The starting design was a 63-residue minibinder whose first helix lay along a largely helical face of the target, with a second helix adding a few contacts. The target was a cyclic nucleotide-binding domain-containing protein from Gammaproteobacteria.

Target sequence: MLVPLAIFTKVDSSFEHCIYSKPLLTGKRYQNMQGMKMDLTTEHLSKVELLKRLDHAALLKLAEKGKLIPVSEGTVIIAEDSQDNMFYAILQGRVDIHISSPGSLLLDKAEGKVVATLKAGETVGEMALVGQKRRSATAKAREEVLLACWDPAELETLFEEDYELGFRVQQQLARSFGERLSKTNLIARNF

Starting binder: MNKPKKKFKILYEFIKKEAKLLGKMEEEVEKSGNIEEVYKKHPEVRKIENKIFEEELKKAEND

The two are predicted to dock like this:
Amino acid sequence: MLVPLAIFTKVDSSFEHCIYSKPLLTGKRYQNMQGMKMDLTTEHLSKVELLKRLDHAALLKLAEKGKLIPVSEGTVIIAEDSQDNMFYAILQGRVDIHISSPGSLLLDKAEGKVVATLKAGETVGEMALVGQKRRSATAKAREEVLLACWDPAELETLFEEDYELGFRVQQQLARSFGERLSKTNLIARNF
Amino acid sequence: MNKPKKKFKILYEFIKKEAKLLGKMEEEVEKSGNIEEVYKKHPEVRKIENKIFEEELKKAEND
Repeated sequence: MLVPLAIFTKVDSSFEHCIYSKPLLTGKRYQNMQGMKMDLTTEHLSKVELLKRLDHAALLKLAEKGKLIPVSEGTVIIAEDSQDNMFYAILQGRVDIHISSPGSLLLDKAEGKVVATLKAGETVGEMALVGQKRRSATAKAREEVLLACWDPAELETLFEEDYELGFRVQQQLARSFGERLSKTNLIARNF
Repeated sequence: MNKPKKKFKILYEFIKKEAKLLGKMEEEVEKSGNIEEVYKKHPEVRKIENKIFEEELKKAEND
């Protein structure tokens, strides 16, 4: 009886493309298939509430500086005690925000109570764009999630090279923060 | 020449103040559990509107 170890190993590495079932096309088409890695696009960003009022040129510059990050259900995107300072936009799926139990109990921080569920079009960590620390909370993918991700330091450099772009982005932040301040919905969005 | 930089810096300081106030109020809500009580402590927040921010930007553009 043969040990199926080699078959088991191949199953994980070969299923992604099903290369056996599809003939290779010309060099041009073959390159496109292998280049199907997804980049962050202006279409992705046009659906983000914070960014949707920016013009196409602005979205293009932001897309060039960001990364597209797919995550599976249950992935911890931001751990409560981490030093993660990245800015994220949810392009698809939902993200649960967990906070440690209120001061009377010490629970597993990764398994704390869900205080908010963020959906496609919403953002996490926008406070970093104005030099503010995020609140200590865990962000965990509720389902399959697609994220856009930026390093605030790289965004700061971009805005110093293009202050009109930076001004436009900050106009959207001001509108978002002002709206949240004038409403009674203060939970979980400022981390 | 420096008009875009000036607008950017003025707006940055405005947003930074908003972000600090948001964070403070959220901590107070987390501790008290009473959103309306926190808003009573911060009556100035009901005056924050895009109009106020736009007026500050117009001042910067005219200087």

The binder's F8, L11, I15 and L22 followed a mostly hydrophobic strip running from the target's F159 and Y163 to its F177 and L181. All structures and effects described here came from computation, and none from experiment. Each round made one substitution in the incumbent, the best design up to that point.

The first round tried N50E, which was predicted to leave the binder on par with the incumbent. N50, on the second helix, had only grazed the target's A174 and R175, and glutamate found no lasting partner. A position so peripheral apparently tolerated the added charge, and the starting design stayed in place.

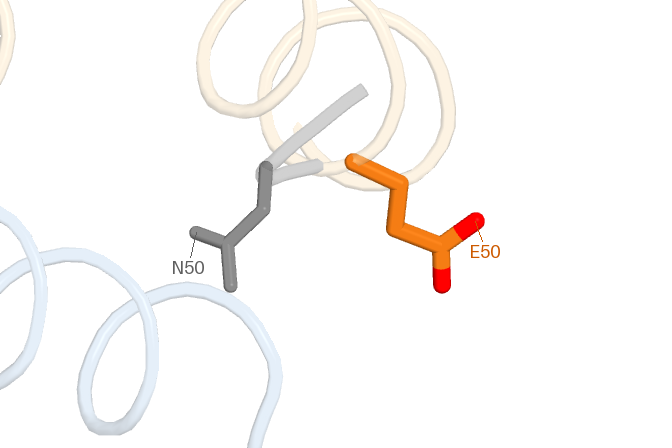
N50E, with the old binder laid onto the new pose, the old side chain gray and the new one orange; target residues, blue in these close-ups, are too distant to be drawn. Here and below, any dashes link polar atoms that lie close in one sampled model; some don't hold up in repeat predictions, and the text doesn't count them.

The L22T variant was predicted to bind the target worse. Leucine had nestled among the target's M127, F177, R180, L181 and N190, whereas threonine kept only F177 and picked up L186. The binder's nearby E18 and A19 also lost contacts. Threonine is shorter and partly polar, so it probably filled this hydrophobic site poorly.

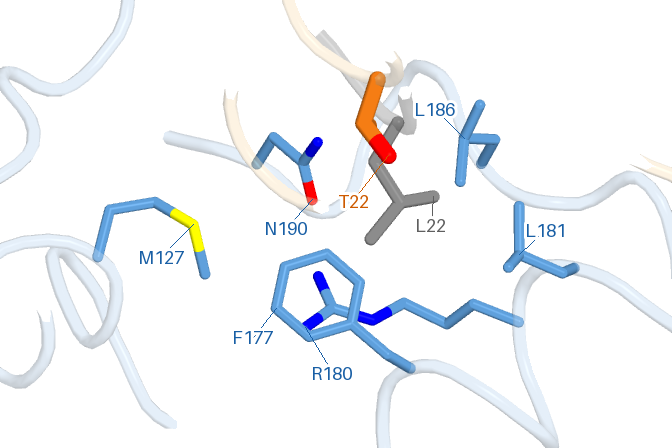
L22T with target residues M127, F177, R180, L181, L186 and N190.

F8L greatly weakened the modelled interaction. The phenylalanine ring had reached the target's F159, Y163, G166 and Q170, but leucine touched only the last two. Both aromatic partners were gone, which suggests that hydrophobicity was not enough here without the reach and flat face of a ring.

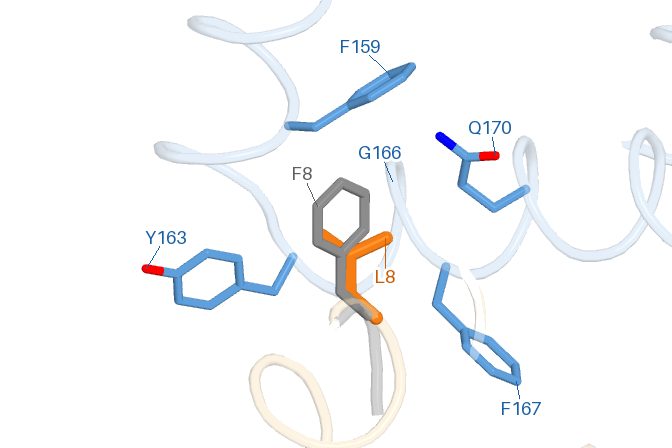
F8L with target residues F159, Y163, G166, F167 and Q170.

The P43D variant gained predicted affinity and became the incumbent. Neither proline nor aspartate held a persistent contact from this position on the second helix. Elsewhere, the binder's K7 lost its salt bridge to the target's E164, and its Y39 lost a hydrogen bond to the backbone of the target's L181. The contacts did not explain the gain.

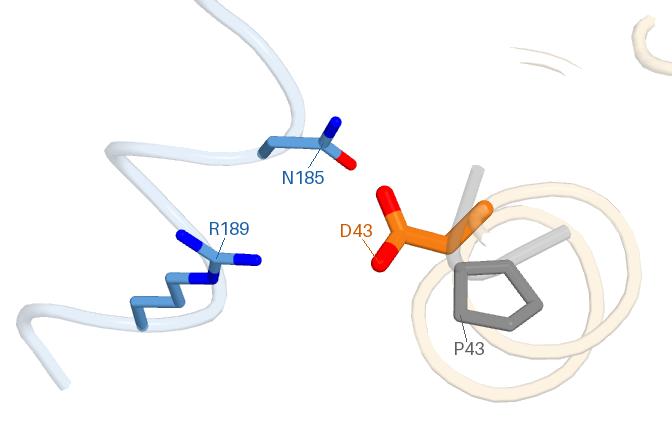
P43D with target residues N185 and R189.

For binding the target, A19D was computed to be inferior to the new incumbent. Alanine had sat against the target's M127, Q132 and F177. Aspartate kept M127 and F177, but both it and the binder's K20 lost touch with Q132. A carboxylate is costly to strip of water, and these nonpolar neighbours probably offered little in return.

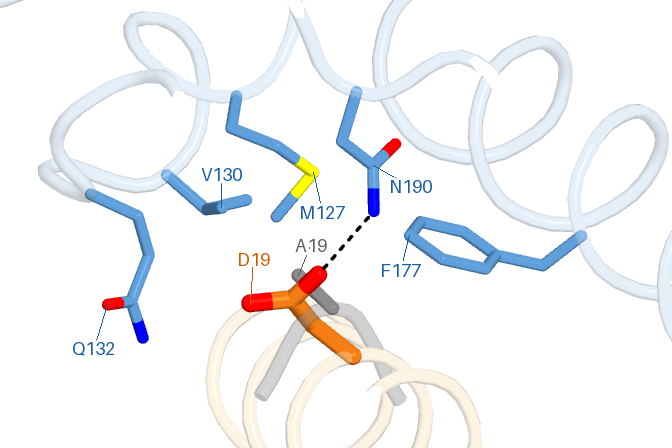
A19D with target residues M127, V130, Q132, F177 and N190.

K5I was predicted to bind far worse. Lysine and isoleucine both rested against the target's Y163, and the binder's Y12 even gained contact with the target's Q170, so the contacts left the drop unexplained. Lysine's flexibility or charge may have mattered. Facing an aromatic residue did not, in itself, make this a good place for a hydrophobic side chain.

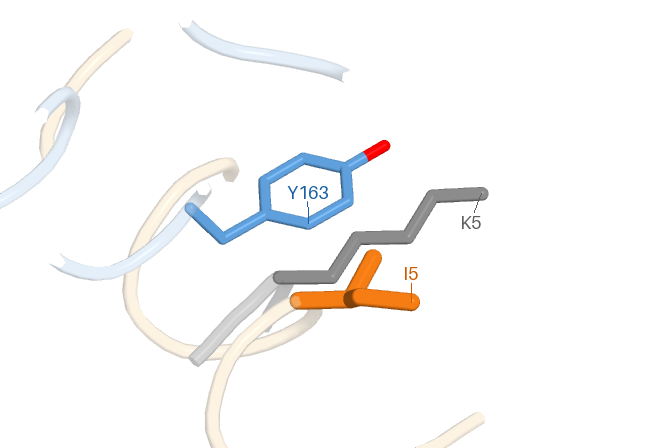
K5I with target residue Y163.

K7R left the modelled interaction about as it was. Arginine preserved lysine's contact with the target's F167 and added a salt bridge to its E164. Both side chains offer a long stem ending in a positive charge, which may be why they were interchangeable. The extra bridge brought no clear benefit, and lysine was retained.

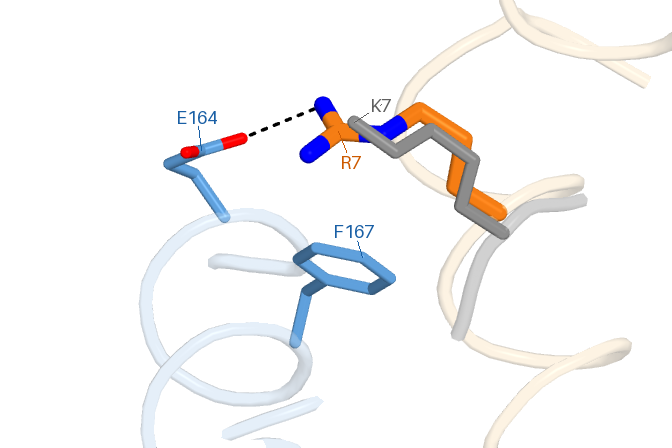
K7R with target residues E164 and F167.

The K7Q variant lost a great deal of predicted affinity. Glutamine still lay against the target's F167, but the binder moved somewhat on the target. Set beside the arginine result, this suggested that positive charge helped to position this end of the helix, even though the incumbent's lysine formed no salt bridge.

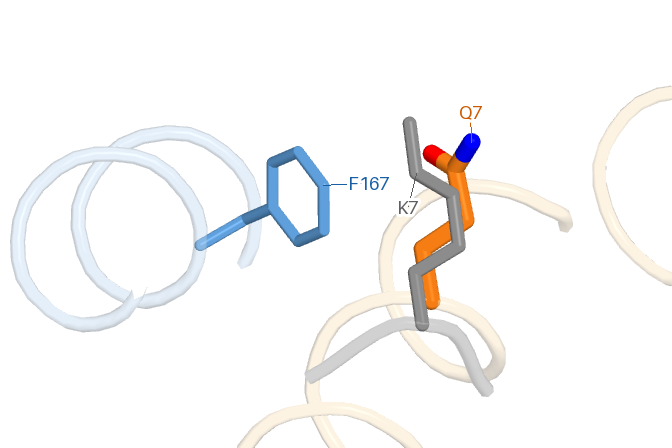
K7Q with target residue F167.

In predicted binding, E26D proved superior to the incumbent and was carried forward with P43D. In the incumbent, glutamate had formed a salt bridge with the target's R180, while aspartate only brushed its R135, L186 and N190. At the other end of the helix, the binder's P4 gained contact with the target's E164. A shorter acid may have suited this arginine-rich corner, but the contacts alone gave no clear reason.

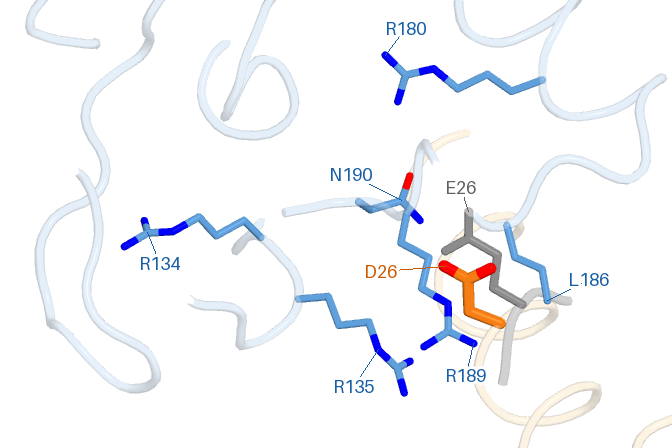
E26D with target residues R134, R135, R180, L186, R189 and N190.

The I15L variant was expected to bind about equally well. Leucine met the same five target residues as isoleucine: V130, Q170, L173, A174 and F177. This central, mostly nonpolar site seemed indifferent to where the side chain branched, and the incumbent was unchanged.

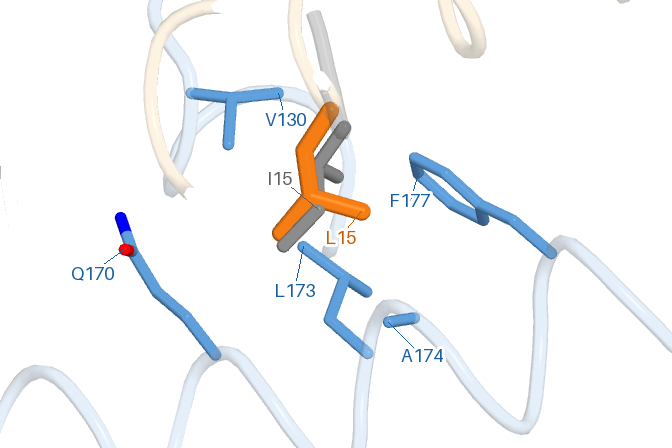
I15L with target residues V130, Q170, L173, A174 and F177.

K7E weakened the computed interaction. Glutamate gave up lysine's contact with the target's F167 without finding a replacement, and the binder settled in a different orientation. Repulsion from the target's E164 was a plausible cause. Yet neutral glutamine had cost more than this charge reversal, so charge could not have been the whole explanation.

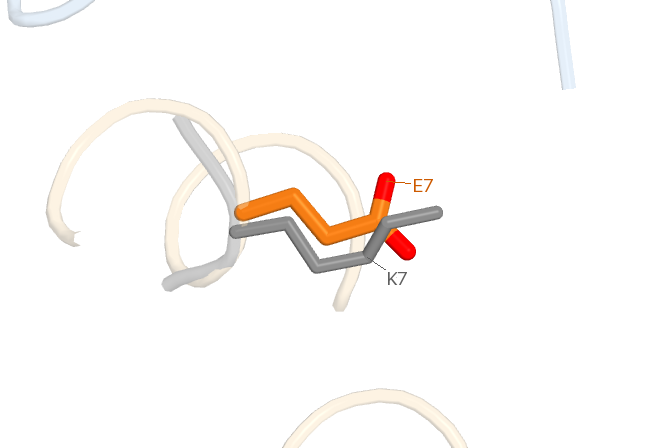
K7E, with the old binder laid onto the new pose and no target residue near enough to be drawn.

The D26Q variant lost predicted affinity. Aspartate's light contacts with the target's R135, L186 and N190 gave way to one between glutamine and the target's I187. The binder's Y12 also lost its hydrogen bond to the backbone of the target's V130, and its K16 and K20 came away from the target's Q132. Glutamine is longer and uncharged, and either difference could have hurt beside these arginines.

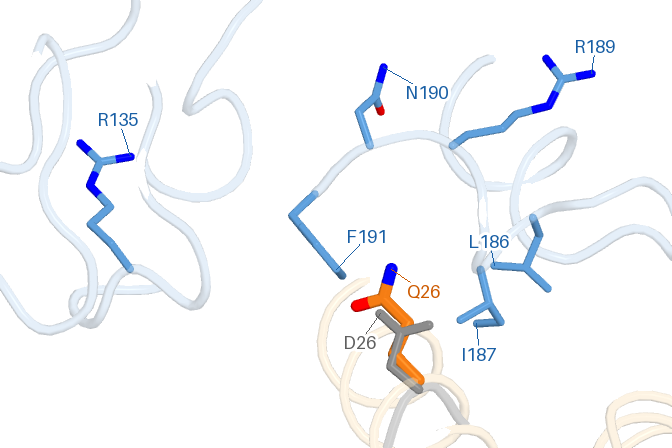
D26Q with target residues R135, L186, I187, R189, N190 and F191.

A19T made the binder inferior to the incumbent in modelled binding. The binder took up a different position, in which threonine left alanine's site by the target's M127 and Q132, lay against its V130, L173, A174 and F177, and hydrogen-bonded to the backbone of its Q170. This was essentially the site that the binder's I15 had occupied. The original niche was probably too tight for a branched side chain.

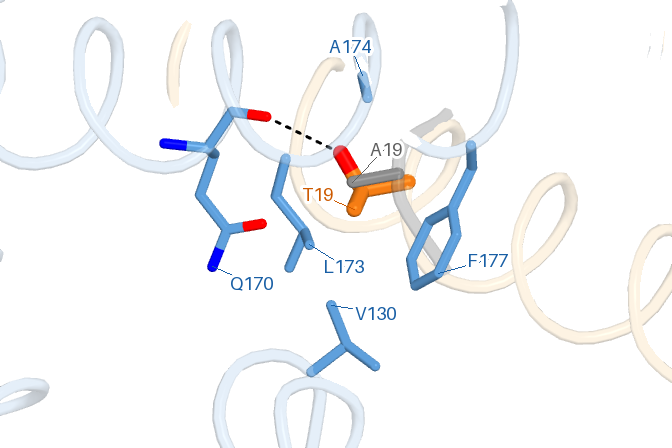
A19T, with the old binder laid onto the new pose, and target residues V130, Q170, L173, A174 and F177.

I15V was predicted to bind better, and it joined P43D and E26D in the incumbent. Valine kept isoleucine's contacts with the target's V130, L173, A174 and F177, giving up only Q170. With one carbon fewer, it may have let the helix seat more comfortably while still covering the nonpolar residues. Neither of the larger side chains had done as well.

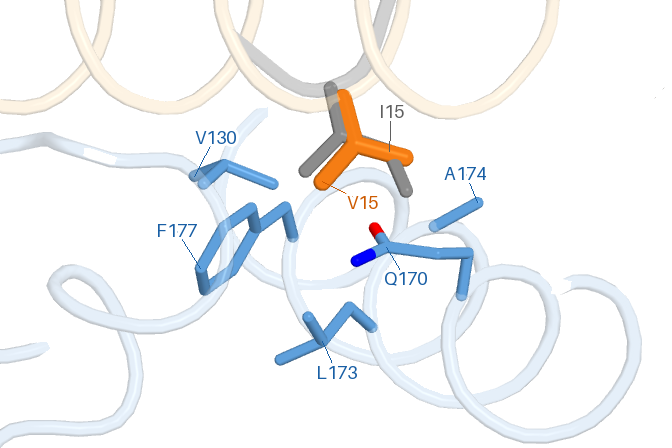
I15V with target residues V130, Q170, L173, A174 and F177.

A19G weakened the predicted interaction. Glycine lost alanine's contact with the target's Q132 and scarcely reached its M127 and F177. The binder slid a little, parting its L22 from the target's M127 and breaking the salt bridge from its E30 to the target's R135. Alanine's methyl group probably filled a small space that glycine left empty, and glycine also tends to destabilize helices.

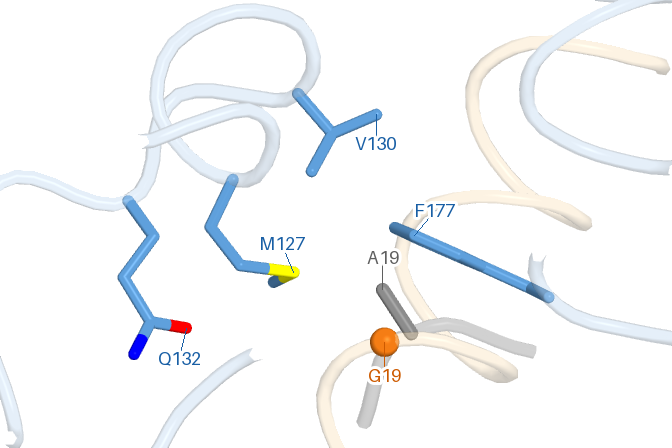
A19G with target residues M127, V130, Q132 and F177.

The L22I variant roughly kept its predicted affinity and was not adopted. Isoleucine held leucine's contacts with the target's M127, F177, R180 and L181, missing only N190. Since isoleucine branches at the same carbon as threonine, the earlier loss with threonine more likely reflected size or polarity than branching.

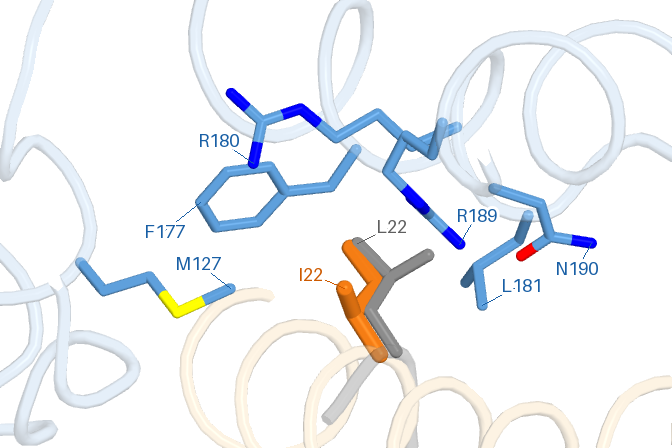
L22I with target residues M127, F177, R180, L181, R189 and N190.

In computed binding, D26Y fell below the incumbent. By this stage, the modelled aspartate formed a salt bridge with the target's R135 and a hydrogen bond with its N190. Tyrosine made neither, lying instead against the target's R180 and L181 in a rearranged complex. Together with the glutamate and glutamine results, this pointed to a preference for a short acid.

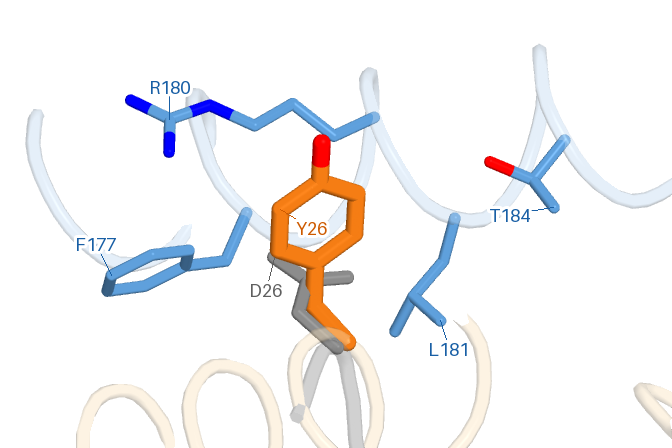
D26Y, with the old binder laid onto the new pose, and target residues F177, R180, L181 and T184.

The F8Y variant was predicted to bind worse. The binder docked differently, and of phenylalanine's target partners, F159, Y163, G166 and Q170, tyrosine kept only Y163. It also touched the target's E164 and F167 and hydrogen-bonded to its R168. The original pocket presumably had neither room nor a partner for the hydroxyl.

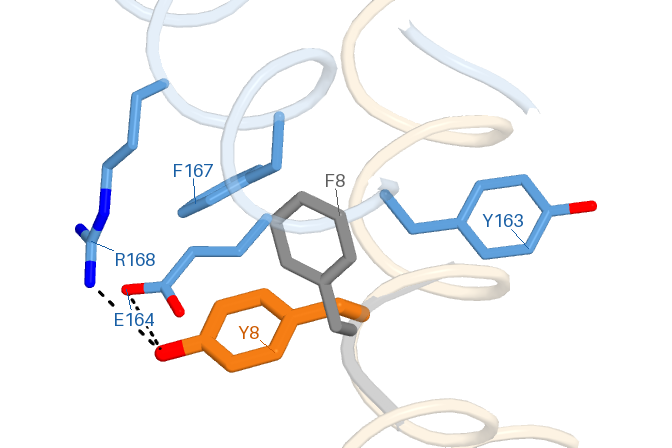
F8Y, with the old binder laid onto the new pose, and target residues Y163, E164, F167 and R168.

The best design overall was therefore I15V/E26D/P43D. Its interface was modelled with confidence, and it was predicted to bind far better than the starting design.

Final binder: MNKPKKKFKILYEFVKKEAKLLGKMDEEVEKSGNIEEVYKKHDEVRKIENKIFEEELKKAEND

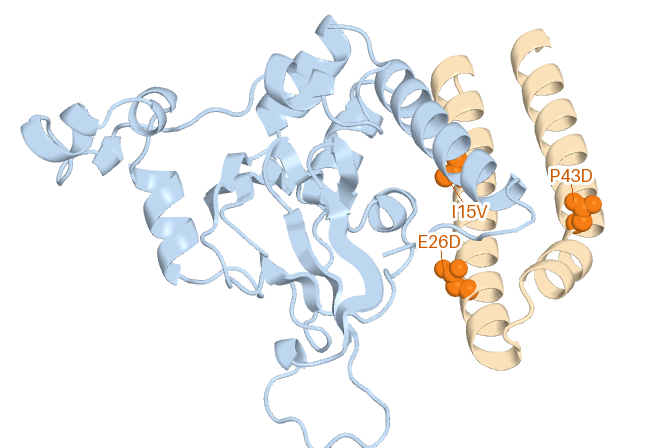
The whole final complex, with the target pale blue, the binder pale orange and the side chains changed by I15V/E26D/P43D as orange spheres.

Taken together, the predictions favored a helix whose binder positions 8, 15, 19 and 22 closely matched the target's hydrophobic strip. Position 8 called for phenylalanine against the target's F159 and Y163. Around the target's F177, the binder did best with valine at 15, alanine at 19, and leucine or isoleucine at 22. The binder's L11 also lay on this strip, but was never varied.

Toward the edges, the predictions favored lysine or arginine at binder position 7, near the target's E164 and F167, and aspartate at 26, near its R135 and N190. They also preferred lysine to isoleucine at 5 and aspartate to proline at 43, for reasons the contacts did not reveal. The changes to avoid were leucine or tyrosine at 8, either enlarging or removing the side chain at 19, a small polar residue at 22, and loss of the charge at 7 or 26.